# Mutational analysis of a minibinder against an HD/PDEase domain protein

The target is an HD/PDEase domain-containing protein from Eubacteriales, possibly a single domain of the full protein. Its binding site is an extended, mostly helical surface that mixes hydrophobic patches with polar and charged side chains.

Target sequence: MKATAGNFRLANTLKAIDYAVEAHEGQTRKKSDIPYIYHPLNMACHALSMGIKEDVVIASILLHDVIEDCGKQISELPVCDEVKDIVMLLTRDSTDDKTRDSVMEEYYDAICTNPKAALVKCIDRCNNLTTMSWGLSRDRIYRMIMETEKYYPELLKTIKLTTEYNDAAWLLKYQIESMLDIYKRLM

The binder has 64 residues and meets the site with two helices, their connecting loop and its C-terminal end.

Starting binder sequence: MSLREEVKEDGRYSIAFLKKFINIDDIDDPEVKEKAKKLHEEWDKTYEKHDEGLDLFEEILKER

A model of the two together, with the target as the first chain:
Amino acid sequence: MKATAGNFRLANTLKAIDYAVEAHEGQTRKKSDIPYIYHPLNMACHALSMGIKEDVVIASILLHDVIEDCGKQISELPVCDEVKDIVMLLTRDSTDDKTRDSVMEEYYDAICTNPKAALVKCIDRCNNLTTMSWGLSRDRIYRMIMETEKYYPELLKTIKLTTEYNDAAWLLKYQIESMLDIYKRLM
Amino acid sequence: MSLREEVKEDGRYSIAFLKKFINIDDIDDPEVKEKAKKLHEEWDKTYEKHDEGLDLFEEILKER
């Protein structure tokens, strides 16, 4: 029997909230007293505001940084394999010089194989662009703009081709592209 | 401070930085100024809609 019960829709998100709160304990947003955990929660609210209510997607948003930022292992995550697969796709290999080779291309190509991962990545970048000026050098801002312009059109295309994500894809495209256009004109 | 208040504070923090970096009063080009106004309005609406997501999270957290 296919599981459409409320418990099934919430199961991964419930566990993800508890796990992410514990994993990010003691972390704050740079130059603030705001606990870091409220950042992925805010991203999840952004997804929900666009009509994205899927347990797997919301749980993946909540957990997307715990491997890279908190030293956790994928196998430790208290969630289903689908969430683990998405988080793994979003996790960068720590060994590479991301500015000098095709490592970024391989990373973004892998994300494009999973529309849910592409969706989470677009939400992540969109929110990072809103705070980009905080503490980043002009060179770092420029590199983030260039990376976004190069790789995110294909991610946005991937989510736009998924019927349930079509409306979110159009809004994210507008939000991302308008920020990039204005940043480039002011820089 | 409640979960709702803390998530909303993080959102206000983010939009404050966006508006400081893209400051409408510092833009002379009318086309760019109009785009910046629309961008500010879009993000104001986005963060206002966070109440809907927060309602869902508060419901979820009651099950903990």

All structures and binding outcomes here come from computation, not experiment. Each design adds mutations to the template, the highest-ranking binder at that point.

## 1. L61V

Binder L61, near the end of helix 2, rests against target I17. With valine there, the design ranks lower than the template. V61 has no stable contact with the target, probably because its shorter side chain cannot span the gap.

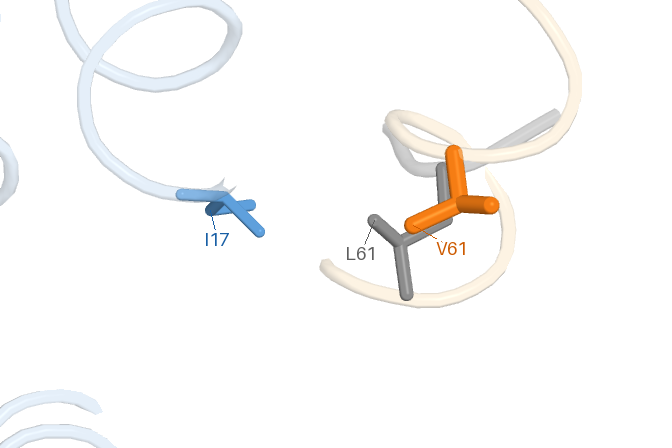
L61V beside target I17, with the old side chain gray, the new one orange and the target blue. These views use one predicted model apiece and draw its polar contacts as dashes; the text goes by what most predictions agree on, which may be fewer bonds.

## 2. E31I+A36Q

In binder helix 2, E31 forms a salt bridge with target R185, and A36 grazes target I182. The double mutant ranks far lower and has no reliably predicted binding mode. Loss of the charge pair or crowding by glutamine could be responsible, but the two effects cannot be separated.

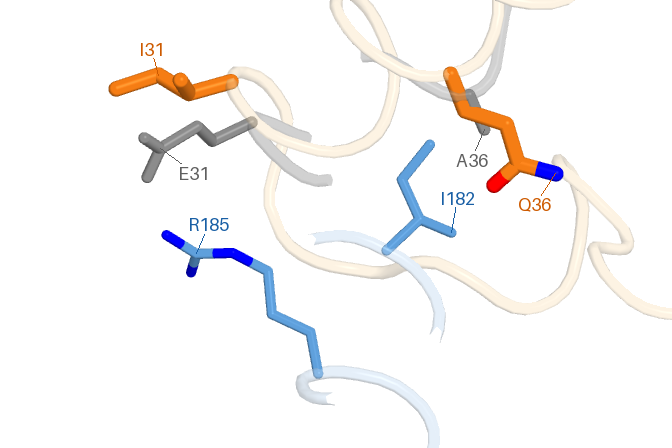
E31I and A36Q with target I182 and R185.

## 3. E42M

Binder E42 lies midway along helix 2, against target Y174. The methionine variant is expected to be a weaker binder. M42 keeps that contact and adds target Q175, while binder L39 gains target S178 and binder L18 loses target T130. This partly polar patch may suit glutamate better, although the contacts give no clear explanation.

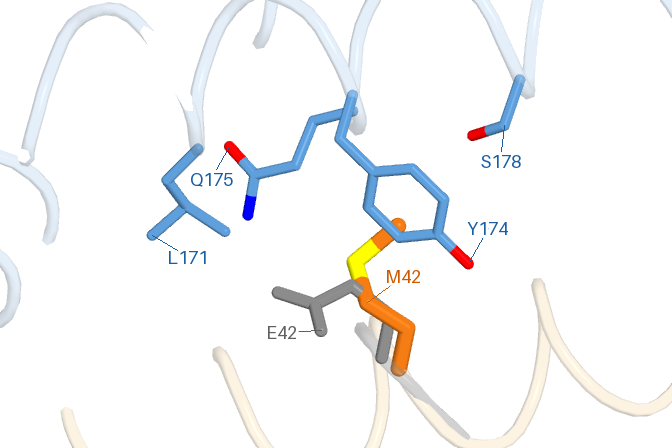
E42M among target L171, Y174, Q175 and S178.

## 4. F17M+L39R

Binder F17 in helix 1 touches target W134, and binder L39 in helix 2 sits against target M179 and I182. This design is far inferior by the score, and its placement on the target is uncertain. A charge in a hydrophobic patch is a plausible cause, though losing the aromatic ring may also matter.

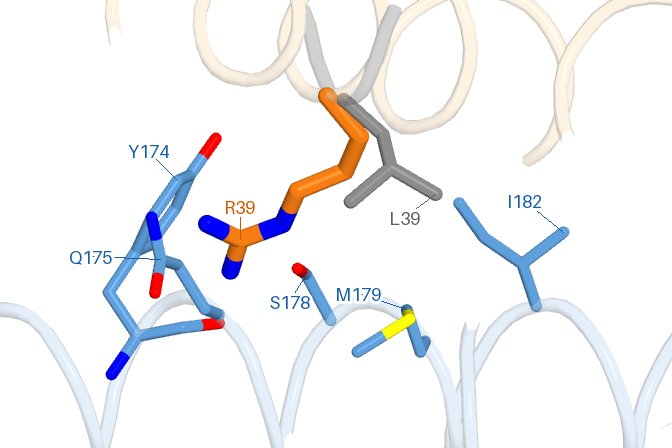
L39R, overlaid on the template's pose, near target Y174, M179 and I182.

## 5. Y13F+L39E

Binder Y13 in helix 1 hydrogen-bonds to the backbone of target K30 and touches target S32 and I34. Binder L39 covers target M179 and I182. Mutating both gives a much lower rank, with no dependable model of the complex. Designs 4 and 5 together suggest that position 39 tolerates neither charge, but each carries a second mutation.

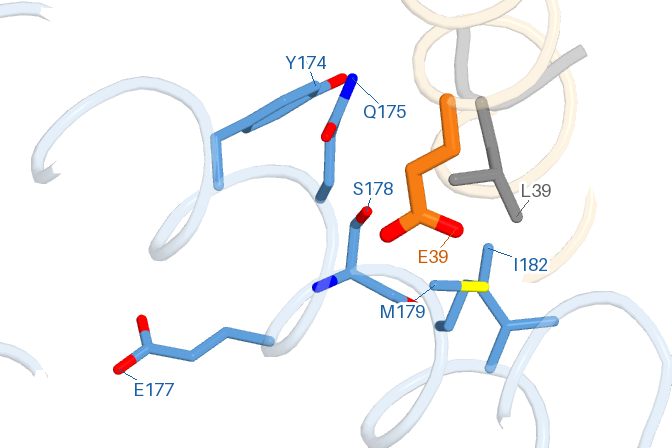
L39E, overlaid on the template's pose, near target E177, M179 and I182.

## 6. L18R+E42Y

Binder L18 in helix 1 nestles among target T130, M179 and Y183, while binder E42 contacts target Y174. The pair is expected to make a much weaker binder. No trustworthy pose emerges. Arginine is probably costly to bury in this largely nonpolar pocket, but the tyrosine may contribute as well.

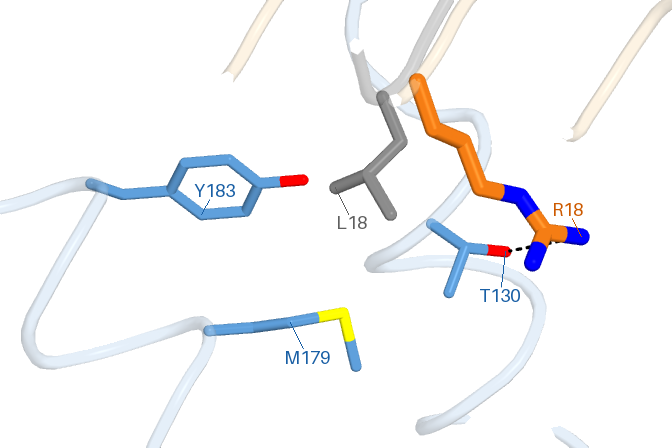
L18R with target T130, M179 and Y183.

## 7. L18R+H50L

The same mutation of binder L18 now accompanies one in helix 2, where binder H50 hydrogen-bonds to target N42 and touches target C45 and H46. The design ranks far below the template and cannot be positioned with confidence. Besides the possible cost of burying arginine, leucine cannot supply histidine's hydrogen bond.

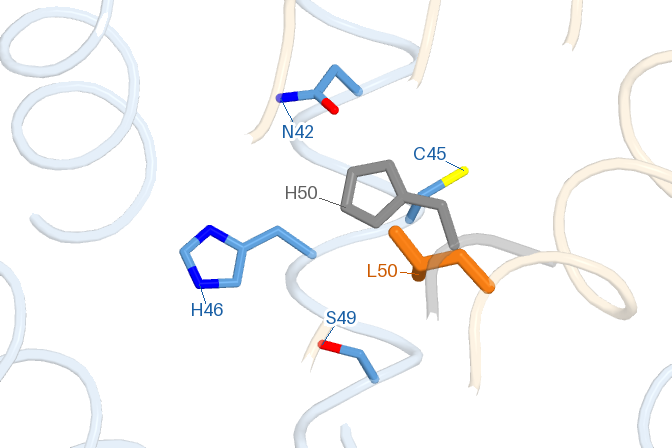
H50L with target N42, C45, H46 and S49.

## 8. E42Y+H50L

This design replaces binder E42, next to target Y174, and binder H50, next to target N42, C45 and H46. By the score it is far inferior, again without a reliable pose. Every pairing of L18R, E42Y and H50L thus fares badly, so no single one of them explains all three results.

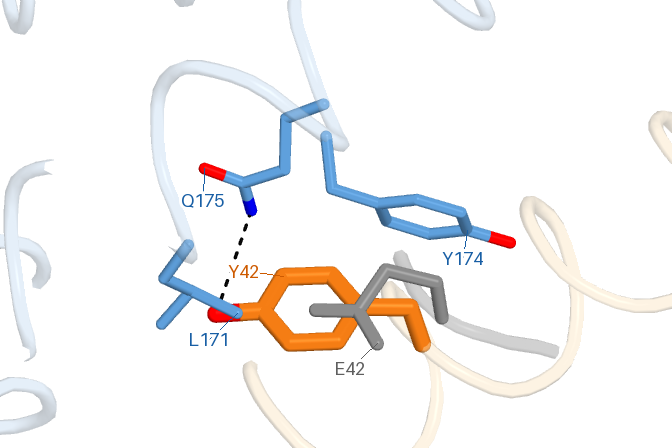
E42Y with target L171, Y174 and Q175.

## 9. S14D+H50Y

Binder S14 in helix 1 only brushes target R29, T130 and T131, whereas binder H50 hydrogen-bonds to target N42. The design ranks higher and becomes the template.

D14 forms a salt bridge with target R29 and contacts target T131. Y50 gives up the hydrogen bond but lies across target C45, H46 and S49, and binder F17 gains target S133. The new charge pair and the broader ring are both plausible contributors, and neither is tested alone.

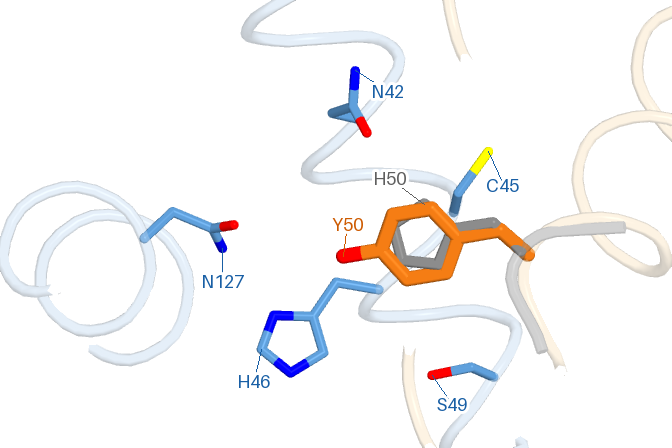
H50Y among target N42, C45, H46, S49 and N127.

## 10. L56N

Binder L56, late in helix 2, makes a hydrophobic contact with target L48. Asparagine is expected to give a much weaker binder. N56 scarcely reaches that leucine, and binder Y50 loses target H46, although binder L61 picks up target I17. A polar amide is probably a poor match for this nonpolar surface.

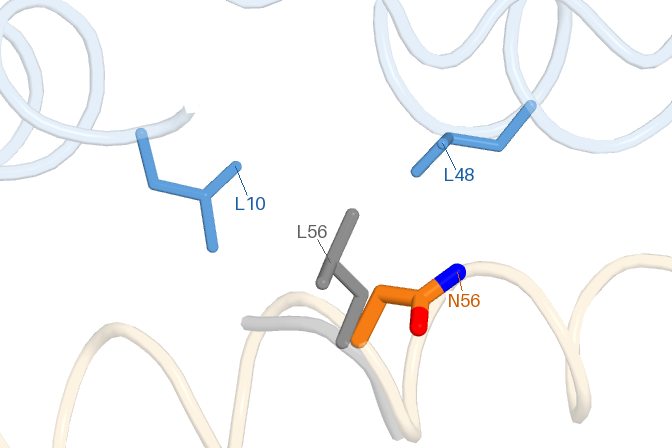
L56N near target L10 and L48.

## 11. D10N

In helix 1, binder D10 forms a salt bridge with target R29, hydrogen-bonds to target N42 and touches target Y38. Its neutral counterpart ranks about level with the template and is not adopted. N10 retains only the Y38 contact. The losses may matter little because binder D14 also pairs with target R29.

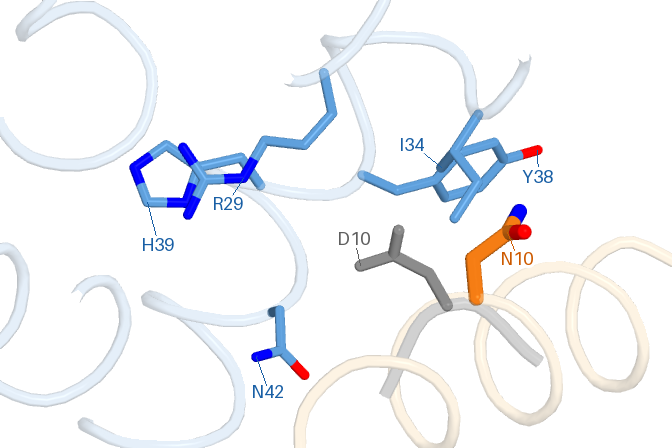
D10N with target R29, Y38 and N42.

## 12. K35R

Binder K35 in helix 2 pairs with target D181 and touches target I182, close to the like charge of target R185. The rank is essentially unchanged with arginine, so lysine stays. R35 preserves the salt bridge and the I182 contact, suggesting that either positive side chain serves.

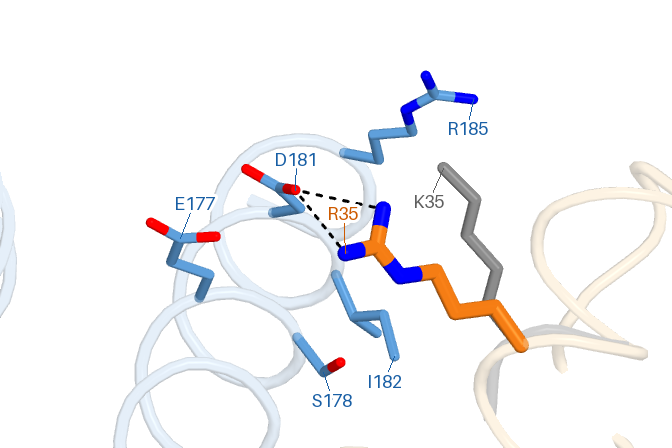
K35R with target D181, I182 and R185.

## 13. Y13D+L56W

In the current template, binder Y13 touches target I34 and W134, and binder L56 touches target L48. The double mutant is superior by the score, and both mutations carry forward.

D13 makes no persistent target contact, while W56 spreads over target L10, L48, K53 and I58. Binder F57 and R64 lose packing against target C45 and D18, respectively. The tryptophan's wider reach is a tempting explanation, but this comparison alone cannot assign credit.

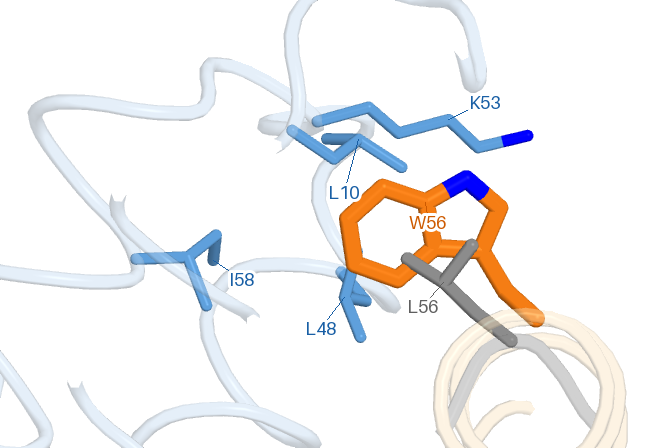
L56W among target L10, L48, K53 and I58.

## 14. I27Y+E31F

Binder I27, in the connecting loop, leans on target L186, and binder E31 pairs with target R185. With both made aromatic, the design ranks far lower. Each ring touches the same partner as before, but the salt bridge disappears, and binder I22, L39 and F57 lose hydrophobic contacts. As in design 2, removing E31 is a possible but unisolated cause.

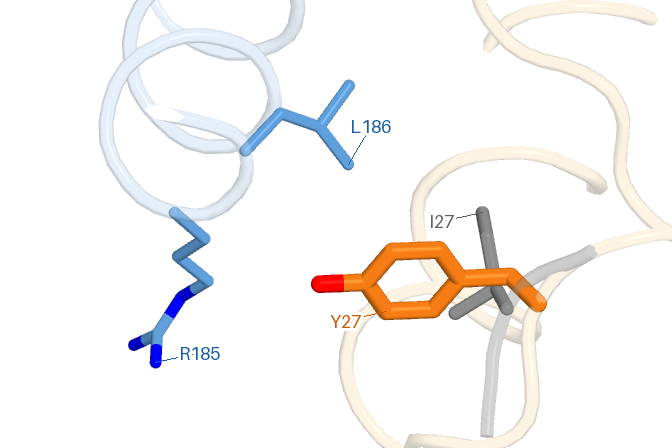
I27Y beside target R185 and L186.

## 15. W56L

Binder W56, which contacts target L10, L48, K53 and I58, reverts to leucine. The result is expected to be a stronger binder and takes over as the template. L56 now touches target T4 and L10. Binder E52 gains a salt bridge with target K53, binder F57 regains target C45, and binder I60 shifts from target L10 to I17. The smaller side chain may let helix 2 settle more favorably.

This design differs from design 9 only by Y13D, so that mutation accounts for the gain in design 13. Direct contacts do not explain its benefit.

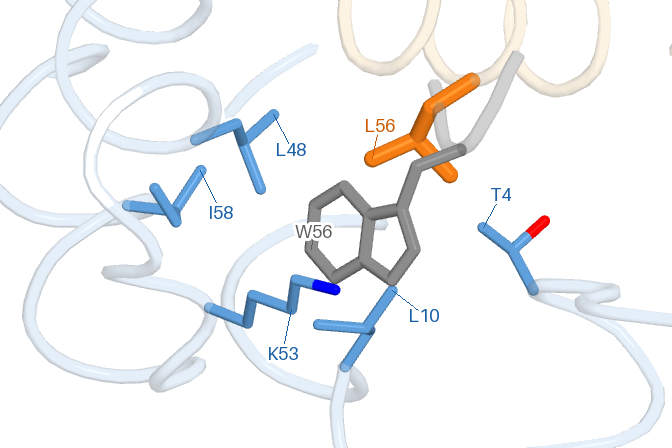
W56L with target T4, L10, L48, K53 and I58.

## 16. V32L+W43L

In helix 2, binder V32 touches target R185, and binder W43 spans target H46, C126, T130, Q175 and M179. The combination is markedly inferior by the score. L32 adds target I182 and L186, but L43 reaches only target Q175. Vacating the space filled by the indole ring is the likelier cause, though V32L may share in the loss.

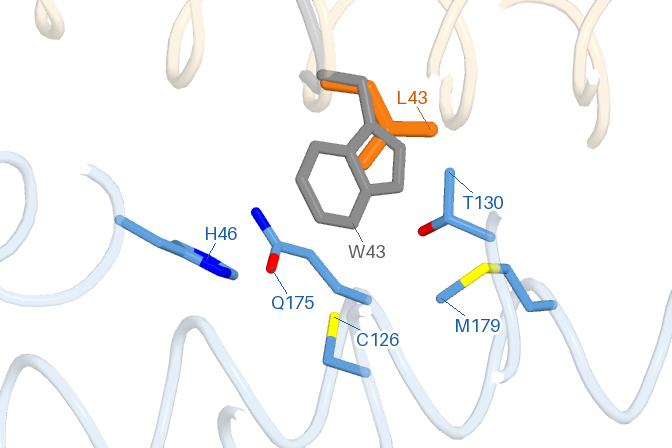
W43L among target H46, C126, T130, Q175 and M179.

## 17. E52L

Binder E52 in helix 2 forms a salt bridge with target K53. Leucine leaves the rank about the same, and the template is retained. L52 loses the charge pair and only skims target L48. The bridge probably contributes little, as is common for ion pairs exposed to water.

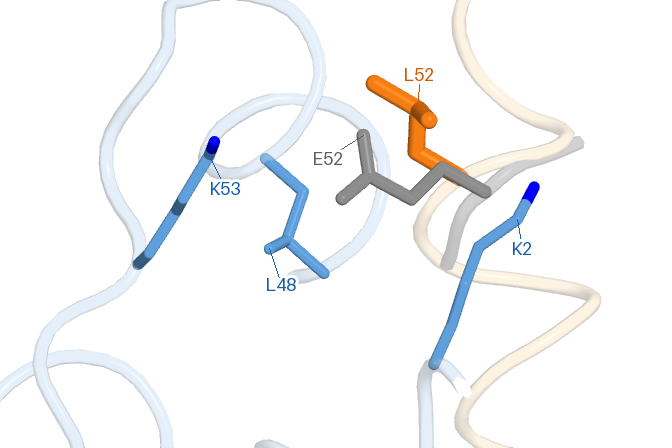
E52L near target K2, L48 and K53.

## 18. L3F+F21L

At opposite ends of helix 1, binder L3 contacts target Y38, and binder F21 contacts target S133 and Y183. This design ranks lower and is set aside. F3 moves to target L41, L21 keeps only target Y183, and binder I60 and L61 both lose target I17. Either mutation might shift how the binder sits.

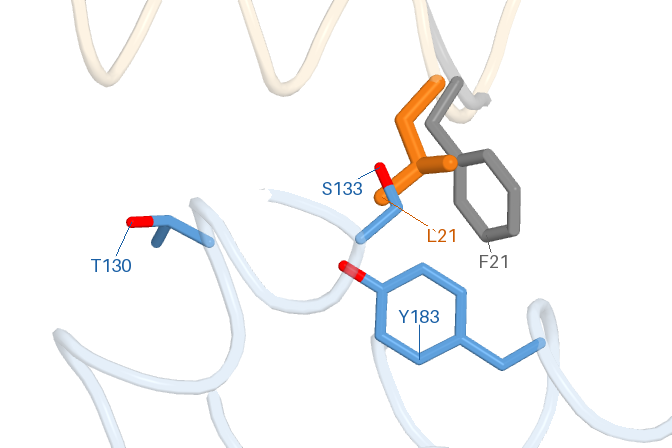
F21L with target T130, S133 and Y183.

## The best design and the target's preferences

Design 15, equivalent to Y13D+S14D+H50Y on the starting binder, is the best overall. It ranks far higher than the start, and its interface is predicted with confidence.

Final binder sequence: MSLREEVKEDGRDDIAFLKKFINIDDIDDPEVKEKAKKLHEEWDKTYEKYDEGLDLFEEILKER

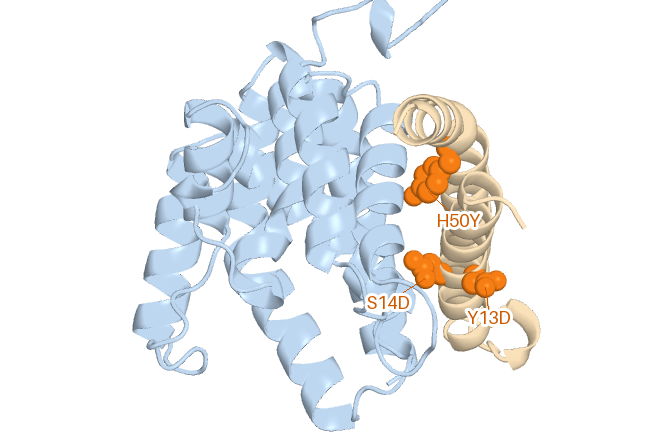
The final complex, with the target pale blue, the binder pale orange and side chains that differ from the start as orange spheres.

The predictions favor a hydrophobic center, with binder L18, L39 and a large aromatic at 43 gathered around target M179. Nearby, binder F17 and F21 cover target W134 and Y183. Support for these positions comes from contacts and double mutants. Single mutations give firmer evidence at the end of helix 2, where leucine is preferred to asparagine or tryptophan at binder position 56 and to valine at 61.

At the more polar parts of the site, the predictions favor aspartate over tyrosine at binder position 13, and the combination of D14, facing target R29, with Y50, over target C45 and H46. Binder position 35 accepts lysine or arginine opposite target D181. Glutamate is best retained at 42 and probably at 31, whereas the salt bridges from binder D10 and E52 appear individually dispensable.

The changes to avoid, by these predictions, are charges at binder positions 18 and 39, a smaller side chain at 43 or 61, and a small polar one at 56. Extra contacts alone are a poor guide, since M42 and W56 each touch more of the target yet rank below the glutamate and leucine at those positions.